Side-chain replacements in a minibinder against a Streptomyces DUF2690 domain-containing protein

The starting design is a 68-residue helical minibinder that sits mainly against loops of its target, a DUF2690 domain-containing protein from Streptomyces. Nothing here was measured: all structures and outcomes are computed predictions.

Target sequence: MFTAMPYVRESAAGPTVAPPGCRGAACDGEDPESQGCTTPGTDFGAVAEAAFPGGARMEIRHSAHCGALWARVWLAQDRDRIELRVPGRPTRQAVVRDRHDADGYVCTRMTGGAPEGAEACLLPADGGPERCFTA

Starting binder sequence: QLKPFTPAEEEFLQILPDDGDEAIETLSPEEAAEYYRQKYEYYLRRYGNSPNADFYRQVYEILKRRLQ

Structure prediction before any mutation:
């Protein structure tokens, strides 16, 4: 008595890059690393970049693989905040924390969508004016 | 004795970023396999079964196969 098994093909032809864990709106609030939006060989990178007084540098990043955006900062000061702002969407905020910045990068969670109109902002811990740039 | 990479394996390994290629080129075969086993475990522990963990698992298996 033989039953046909549901077909799930293993990679018989060799290694392949896995699909992303989310696409578009499903990426909202998700972490780009956990969703495979930064998997080697996939199409992702900075779509805009800024350098700020005080030395901080920030990017708006986009993954075509996931169809989503996030912001990242390095060389920022302890307790600085960054935000990703996409019109009509929730603001994504991240905080620079001194004991957890081992690699020097701090990222927001994602917002699904295309990069046009996206804005990233640095909000200095010292109370100085926020500084923003657009994709 | 090291087995050669298969054509499919060579194509996949071309995906690696420059620092990953450097590890394979500069470490012994055993050390390179261990490097990628540790990368796989790092991503697995931090993010679970994720596309990044799966990618590094495959690199490790390719390098380990050659040691057989």
């Amino acid at each position: 008595m033989f039953t046909a098994m549901p077909y799930v093909r293993e990679s018989a032809a060799g290694p392949t890059v896995a699909p992303p864990g989310c696409r578009g709106a499903a990426c909202d609030g998700e972490d780009p690393e956990s969703q495979g939006c930064t998997t080697p060989g996939t199409d992702f990178g900075a779509v805009a970049e800024a350098a700020f007084p005080g030395g901080a540098r920030m990017e708006i990043r986009h993954s075509a693989h996931c169809g989503a955006l996030w912001a990242r900062v390095w060389l920022a000061q302890d307790r600085d905040r960054i935000e990703l702002r996409v019109p009509g969407r929730p603001t994504r905020q991240a905080v620079v924390r001194d004991r957890h910045d081992a690699d020097g990068y701090v990222c927001t969670r994602m917002t699904g969508g295309a990069p046009e109109g996206a804005e990233a902002c640095l909000l200095p811990a010292d109370g100085g004016p926020e500084r923003c740039f657009t994709a | 004795q090291l087995k050669p990479f298969t054509p499919a394996e060579e194509e996949f390994l071309q995906i690696l970023p420059d620092d990953g290629d450097e590890a394979i080129e500069t470490l012994s075969p055993e050390e390179a396999a261990e490097y990628y086993r540790q990368k796989y475990e790092y991503y697995l522990r931090r993010y679970g079964n994720s596309p990044n963990a799966d990618f590094y698992r495959q690199v490790y298996e390719i390098l380990k196969r050659r040691l057989q």

From binder helix 1, F12 rests on target P15 and T16, and I15 on target P40 and G41. Y47, in binder helix 3, lies against target E33 and S34, part of a short helix. Binder helix 4 supplies the rest. Its P51 meets target A18, Q35 and G36, while N52 hydrogen-bonds to target E33, T38 and T39. Further along, F55 covers target T39 and P40, Q58 and I62 both contact target P15, and Q58 also hydrogen-bonds to the backbone of target T16.

Every replacement below is made in the binder. Each step is compared with the parent sequence, meaning the best design up to that point, initially the starting design.

Step 1. N52D gives a large predicted loss. The amide of binder N52 hydrogen-bonds to target E33, T38 and T39, including the T39 backbone, whereas the aspartate variant cannot be placed reliably on the target. Aspartate has a similar shape, but it lacks the side-chain hydrogen-bond donor and would put a negative charge beside target E33, a likely source of repulsion. The parent sequence is unchanged.

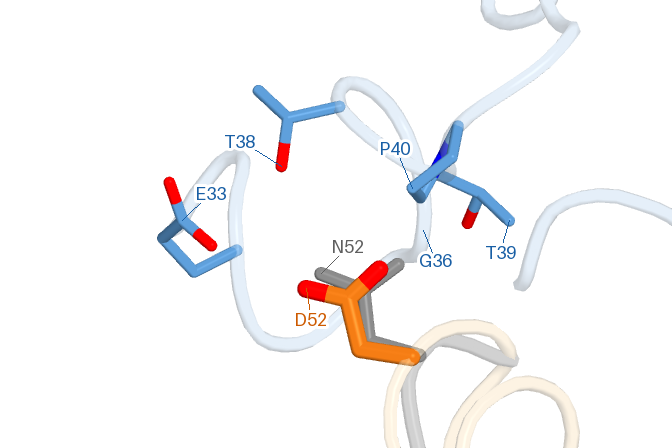
N52D near target E33, T38 and T39, with the old side chain in gray, the new one in orange and target residues in blue. In every panel, a dashed line is a polar contact in that particular model; the description keeps to bonds found in a majority of the models.

Step 2. D54W is expected to hurt badly and is not kept. Binder D54, in helix 4, only grazes target T16 and A18, and with tryptophan there the binding arrangement becomes uncertain. A position that makes little contact does not necessarily have room to spare, and the large indole ring may crowd this target loop.

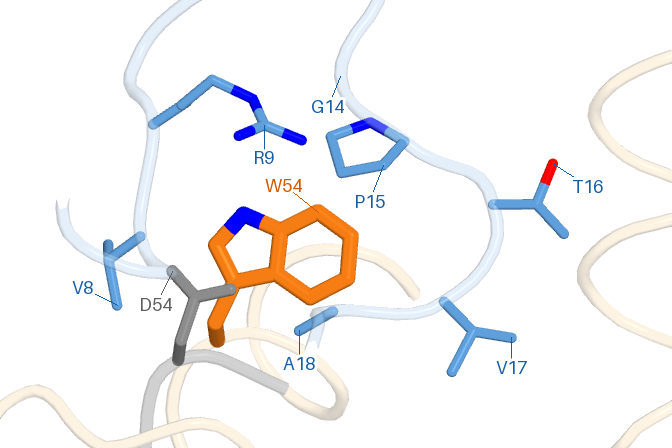
D54W with the target stretch from G14 to A18, plus V8 and R9.

Step 3. With Q58R, predicted binding is much weaker. Binder Q58 lies against target P15 and hydrogen-bonds to the backbone of T16, while the arginine variant has no well-defined position on the target. Arginine can also donate hydrogen bonds, but it is longer and charged, and probably cannot reach that backbone with the same geometry. Q58 stays.

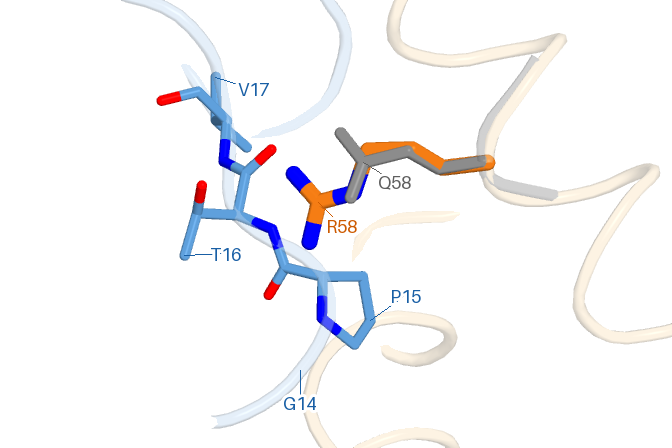
Q58R beside target P15, T16 and V17.

Step 4. F12L causes the modelled interface to deteriorate sharply, so it is discarded. The ring of binder F12 sits on target P15 and T16, and with leucine no dependable complex emerges. Aromatic rings stack well against proline. Leucine remains hydrophobic, but its smaller, branched side chain presumably cannot supply the same flat face.

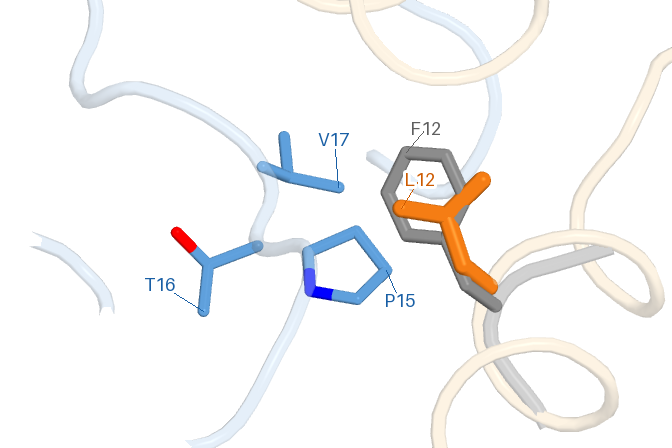
F12L next to target P15, T16 and V17.

Step 5. F12Y/S50A is predicted to bind far more weakly, and neither replacement is retained. In the parent sequence, F12 covers target P15 and T16, and the binder loop residue S50 brushes target S34. The variant's placement is unresolved. Tyrosine adds a hydroxyl that may be hard to accommodate, and alanine removes one at the edge of the interface, but their effects cannot be separated here.

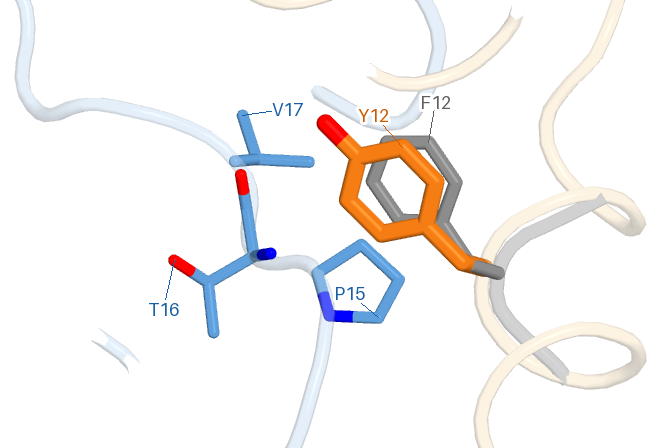
The F12Y replacement of this pair, with target P15, T16 and V17.

Step 6. For F12M, the result is a large predicted loss. The contact of binder F12 with target P15 and T16 gives way to a complex whose geometry is uncertain. Methionine is nonpolar and flexible enough to adapt to many sites, so this result, together with that for leucine, suggests that the site needs the shape of the ring as well as its hydrophobicity. The parent sequence keeps F12.

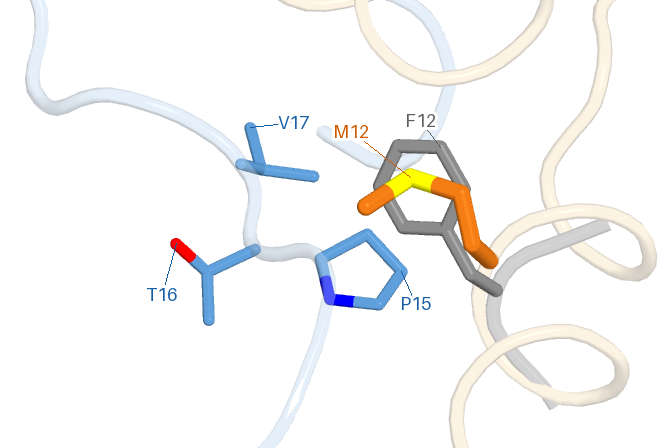
F12M alongside target P15, T16 and V17.

Step 7. N52P/R66H produces a large predicted gain and becomes the parent sequence. Binder P52 gives up the hydrogen bonds of asparagine and makes only light contact with target E33, S34, G36 and T39. Binder helix 3, however, now engages target E33 more fully: Y43 lies against it and hydrogen-bonds to it, and R46 forms a salt bridge with it. Proline is well suited to the first turn of a helix, and may steady the start of helix 4 while leaving E33 free for these partners. Position 66 has no persistent target contact as either arginine or histidine. This step alone cannot divide the credit between the two replacements.

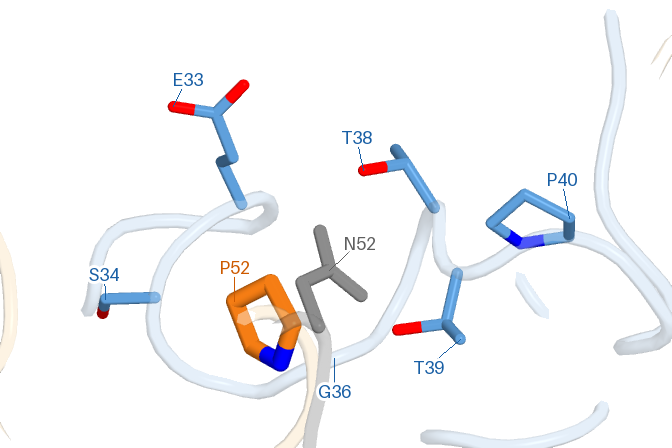
The N52P replacement of this pair, with target E33, S34, G36 and T39.

Step 8. I15L is expected to help, and is carried forward. Binder I15 contacts target P40 and G41, whereas L15 in this model rests on G41 alone, so added contact does not explain the result. Leucine favors a helix more than the β-branched isoleucine does, and may sit more comfortably in helix 1 while keeping a nonpolar surface toward the target loop.

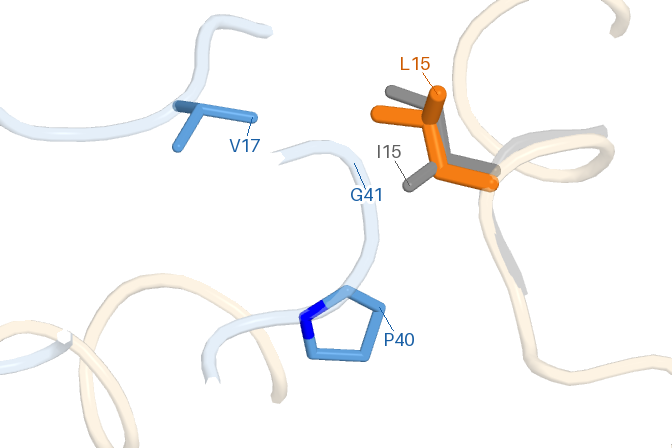
I15L with target V17, P40 and G41.

Step 9. T26I makes predicted binding much weaker and is dropped. Neither threonine nor isoleucine at this position in binder helix 2 stays in touch with the target, so the contacts offer no explanation. Exchanging a hydroxyl for a larger nonpolar group could affect the binder's own fold, though that is conjecture.

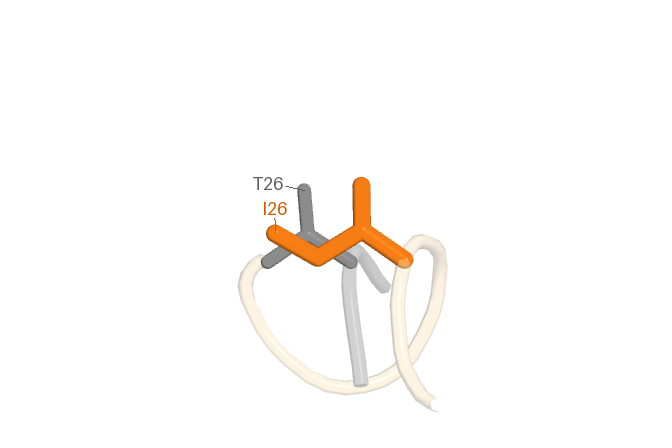
T26I, with no target residue near enough to be drawn.

Step 10. P52N, which restores the starting residue, is expected to hurt considerably. In place of proline's light contacts, binder N52 again hydrogen-bonds to target T38 and T39, and binder P51 regains contact with target A18. Meanwhile, binder Y43 no longer lies against target E33, the salt bridge from R46 to E33 disappears, and Y47 loses a hydrogen bond it makes to target D31 in the parent sequence. Because H66 is present throughout, this step isolates the value of proline, which is kept. The hold of helix 3 on the acidic residues appears to be worth more than asparagine's own hydrogen bonds.

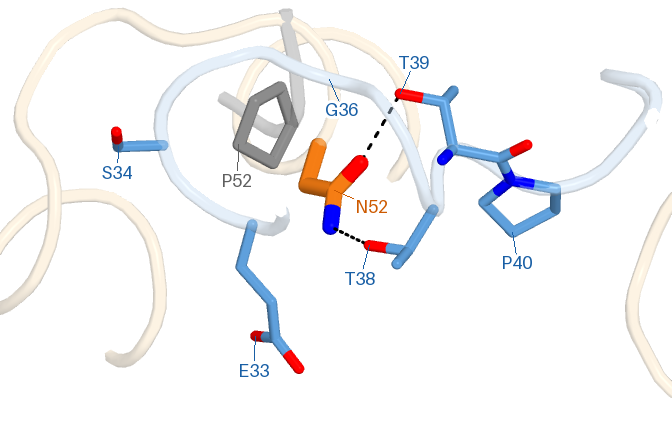
P52N among target E33, S34, T38 and T39.

Step 11. With A8W/D54P, the modelled interface deteriorates severely. Binder A8 only skims target P15, as D54 does target T16 and A18, and the variant settles into no reliable binding arrangement. Tryptophan may be too bulky for position 8, and a further proline may distort helix 4. Either or both could be responsible, and the parent sequence takes neither.

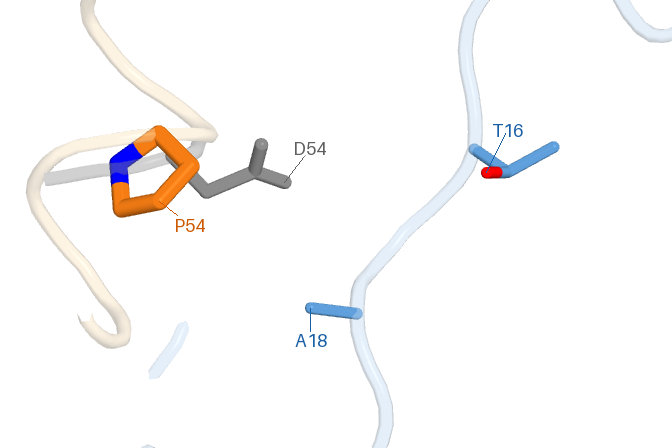
The D54P replacement of this pair, with target T16 and A18.

Step 12. Y47K leads to a large predicted loss and is set aside. Binder Y47 hydrogen-bonds to target D31 and E33 and lays its ring against E33 and S34. With lysine, the binder's position on the target is in doubt. A positive charge might seem a natural match for these acidic residues, but a flexible lysine probably cannot replace a broad ring that also holds a hydroxyl in place.

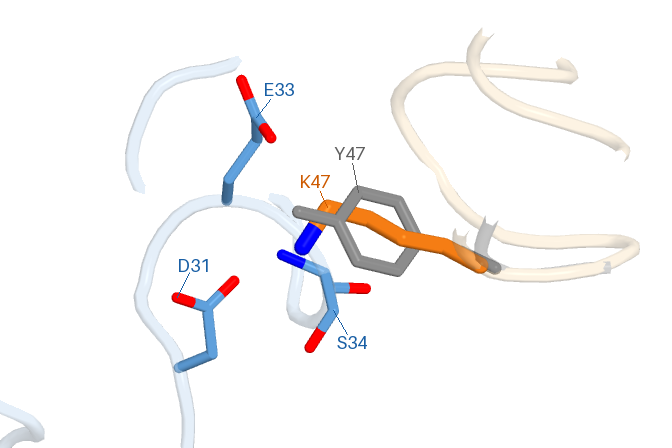
Y47K facing target D31, E33 and S34.

Step 13. P17L is predicted to bind more tightly and joins the parent sequence. Binder P17, in helix 1, contacts target P40. L17 has no lasting contact with the target, and binder D19 moves against P40 instead. The benefit therefore looks indirect: removing proline restores a backbone NH and may let this part of the binder settle differently against the target loop.

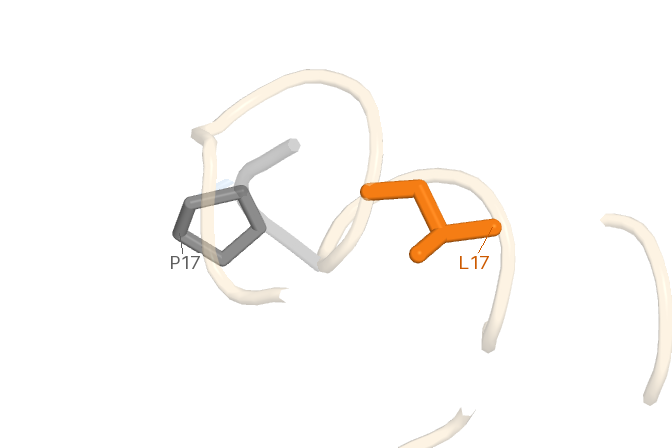
P17L, with no target residue within drawing range.

Step 14. Y56F leaves predicted binding essentially unchanged. Binder Y56, in helix 4, has only a glancing contact with target P40, and F56 makes no consistent contact. The hydroxyl thus seems to contribute little. With no clear advantage to the replacement, the parent sequence retains Y56.

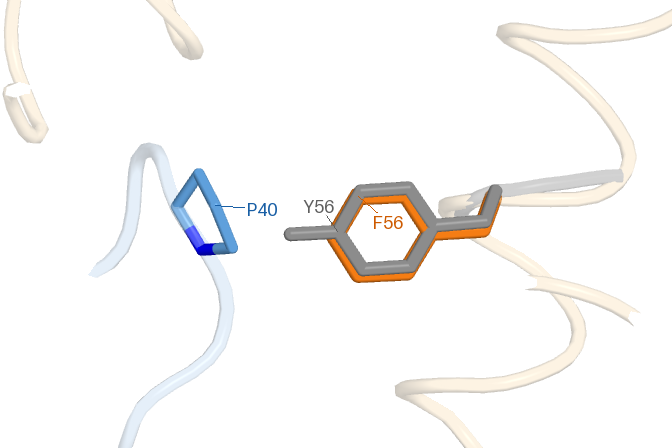
Y56F in relation to target P40.

Step 15. F55W is predicted to bind much more weakly. Binder F55 sits against target V17, T39 and P40, and W55 reaches the same residues, so the contacts alone do not account for the loss. This position lies between two target loops, where the larger indole may fit less well than a phenyl ring. F55 is retained.

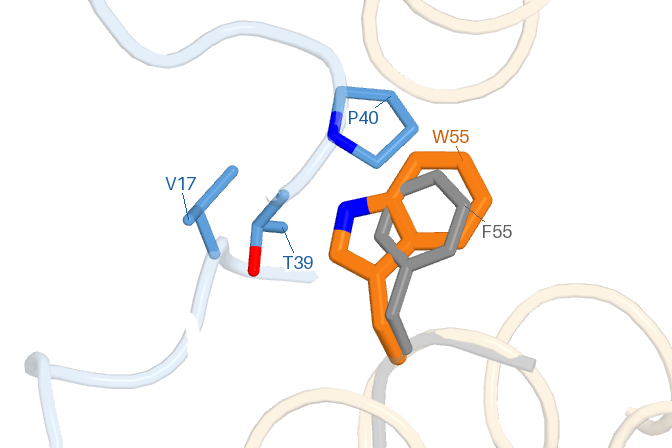
F55W with target V17, T39 and P40.

Step 16. F12R brings a large predicted loss and is not adopted. Binder F12 still rests on target P15 and T16 in the parent sequence, but the arginine variant cannot be positioned with any certainty. A long, charged side chain seems a poor match for this uncharged surface, consistent with the apparent preference for a phenyl ring.

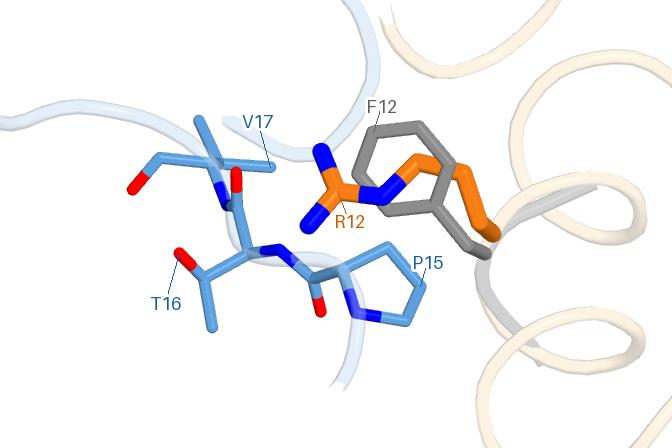
F12R near target P15, T16 and V17.

Step 17. Y43R is expected to hurt substantially, and the parent sequence stands. Binder Y43 both hydrogen-bonds to target E33 and lies against it, whereas R43 forms a salt bridge with it. Binder P52 gains contact with E33, but Y47 loses its hydrogen bond to target D31. Since binder R46 already pairs with E33 in the parent sequence, another positive charge may add too little to make up for the missing ring and the disturbance to Y47.

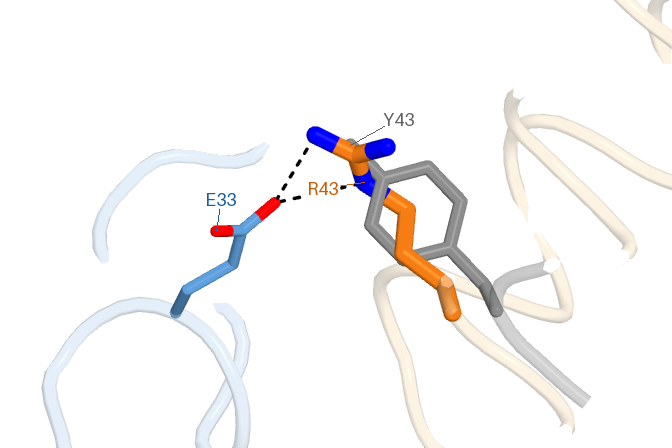
Y43R and target E33.

The best design overall is the one reached in step 13, carrying I15L/P17L/N52P/R66H. Its predicted binding is much stronger than that of the starting design, and its interface is modelled with confidence. In this model, binder L15 contacts both target P40 and G41.

Final binder sequence: QLKPFTPAEEEFLQLLLDDGDEAIETLSPEEAAEYYRQKYEYYLRRYGNSPPADFYRQVYEILKRHLQ

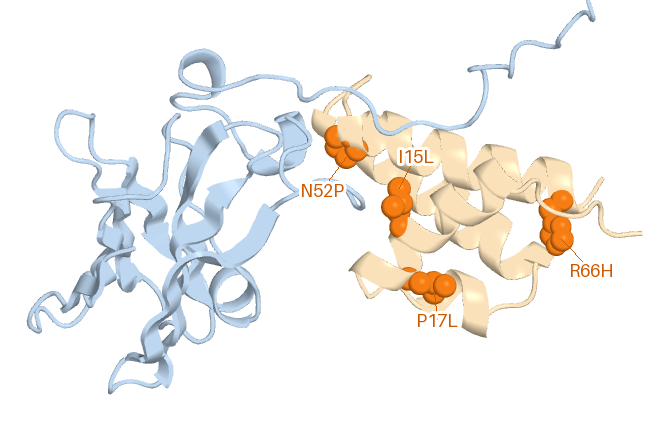
The whole final complex, with the target in pale blue, the binder in pale orange and the side chains that differ from the start as orange spheres.

The predictions favor a binder that covers three neighboring patches of this target. At target P15 and T16, they favor phenylalanine at binder position 12 and glutamine at 58 to hydrogen-bond to the backbone, with I62 adding nonpolar contact. Around target V17 and T39 to G41, they favor phenylalanine at 55 and leucine at 15, with binder D19 resting against P40. At the acidic patch of target D31 and E33, they favor tyrosines at binder positions 43 and 47, which offer both ring contact and hydrogen bonds, accompanied by the salt bridge from R46. Proline is preferred at binder position 52, beside the P51 that contacts target Q35 and G36, but leucine is preferred to proline at 17, and both effects appear indirect.

The replacements to avoid, on these predictions, are aliphatic or charged residues at binder position 12, basic residues in place of Y43, Y47 or Q58, tryptophan at 54 or 55, and asparagine or aspartate at 52. Distance from the target is no guarantee of tolerance, since isoleucine at binder position 26 is also strongly disfavored.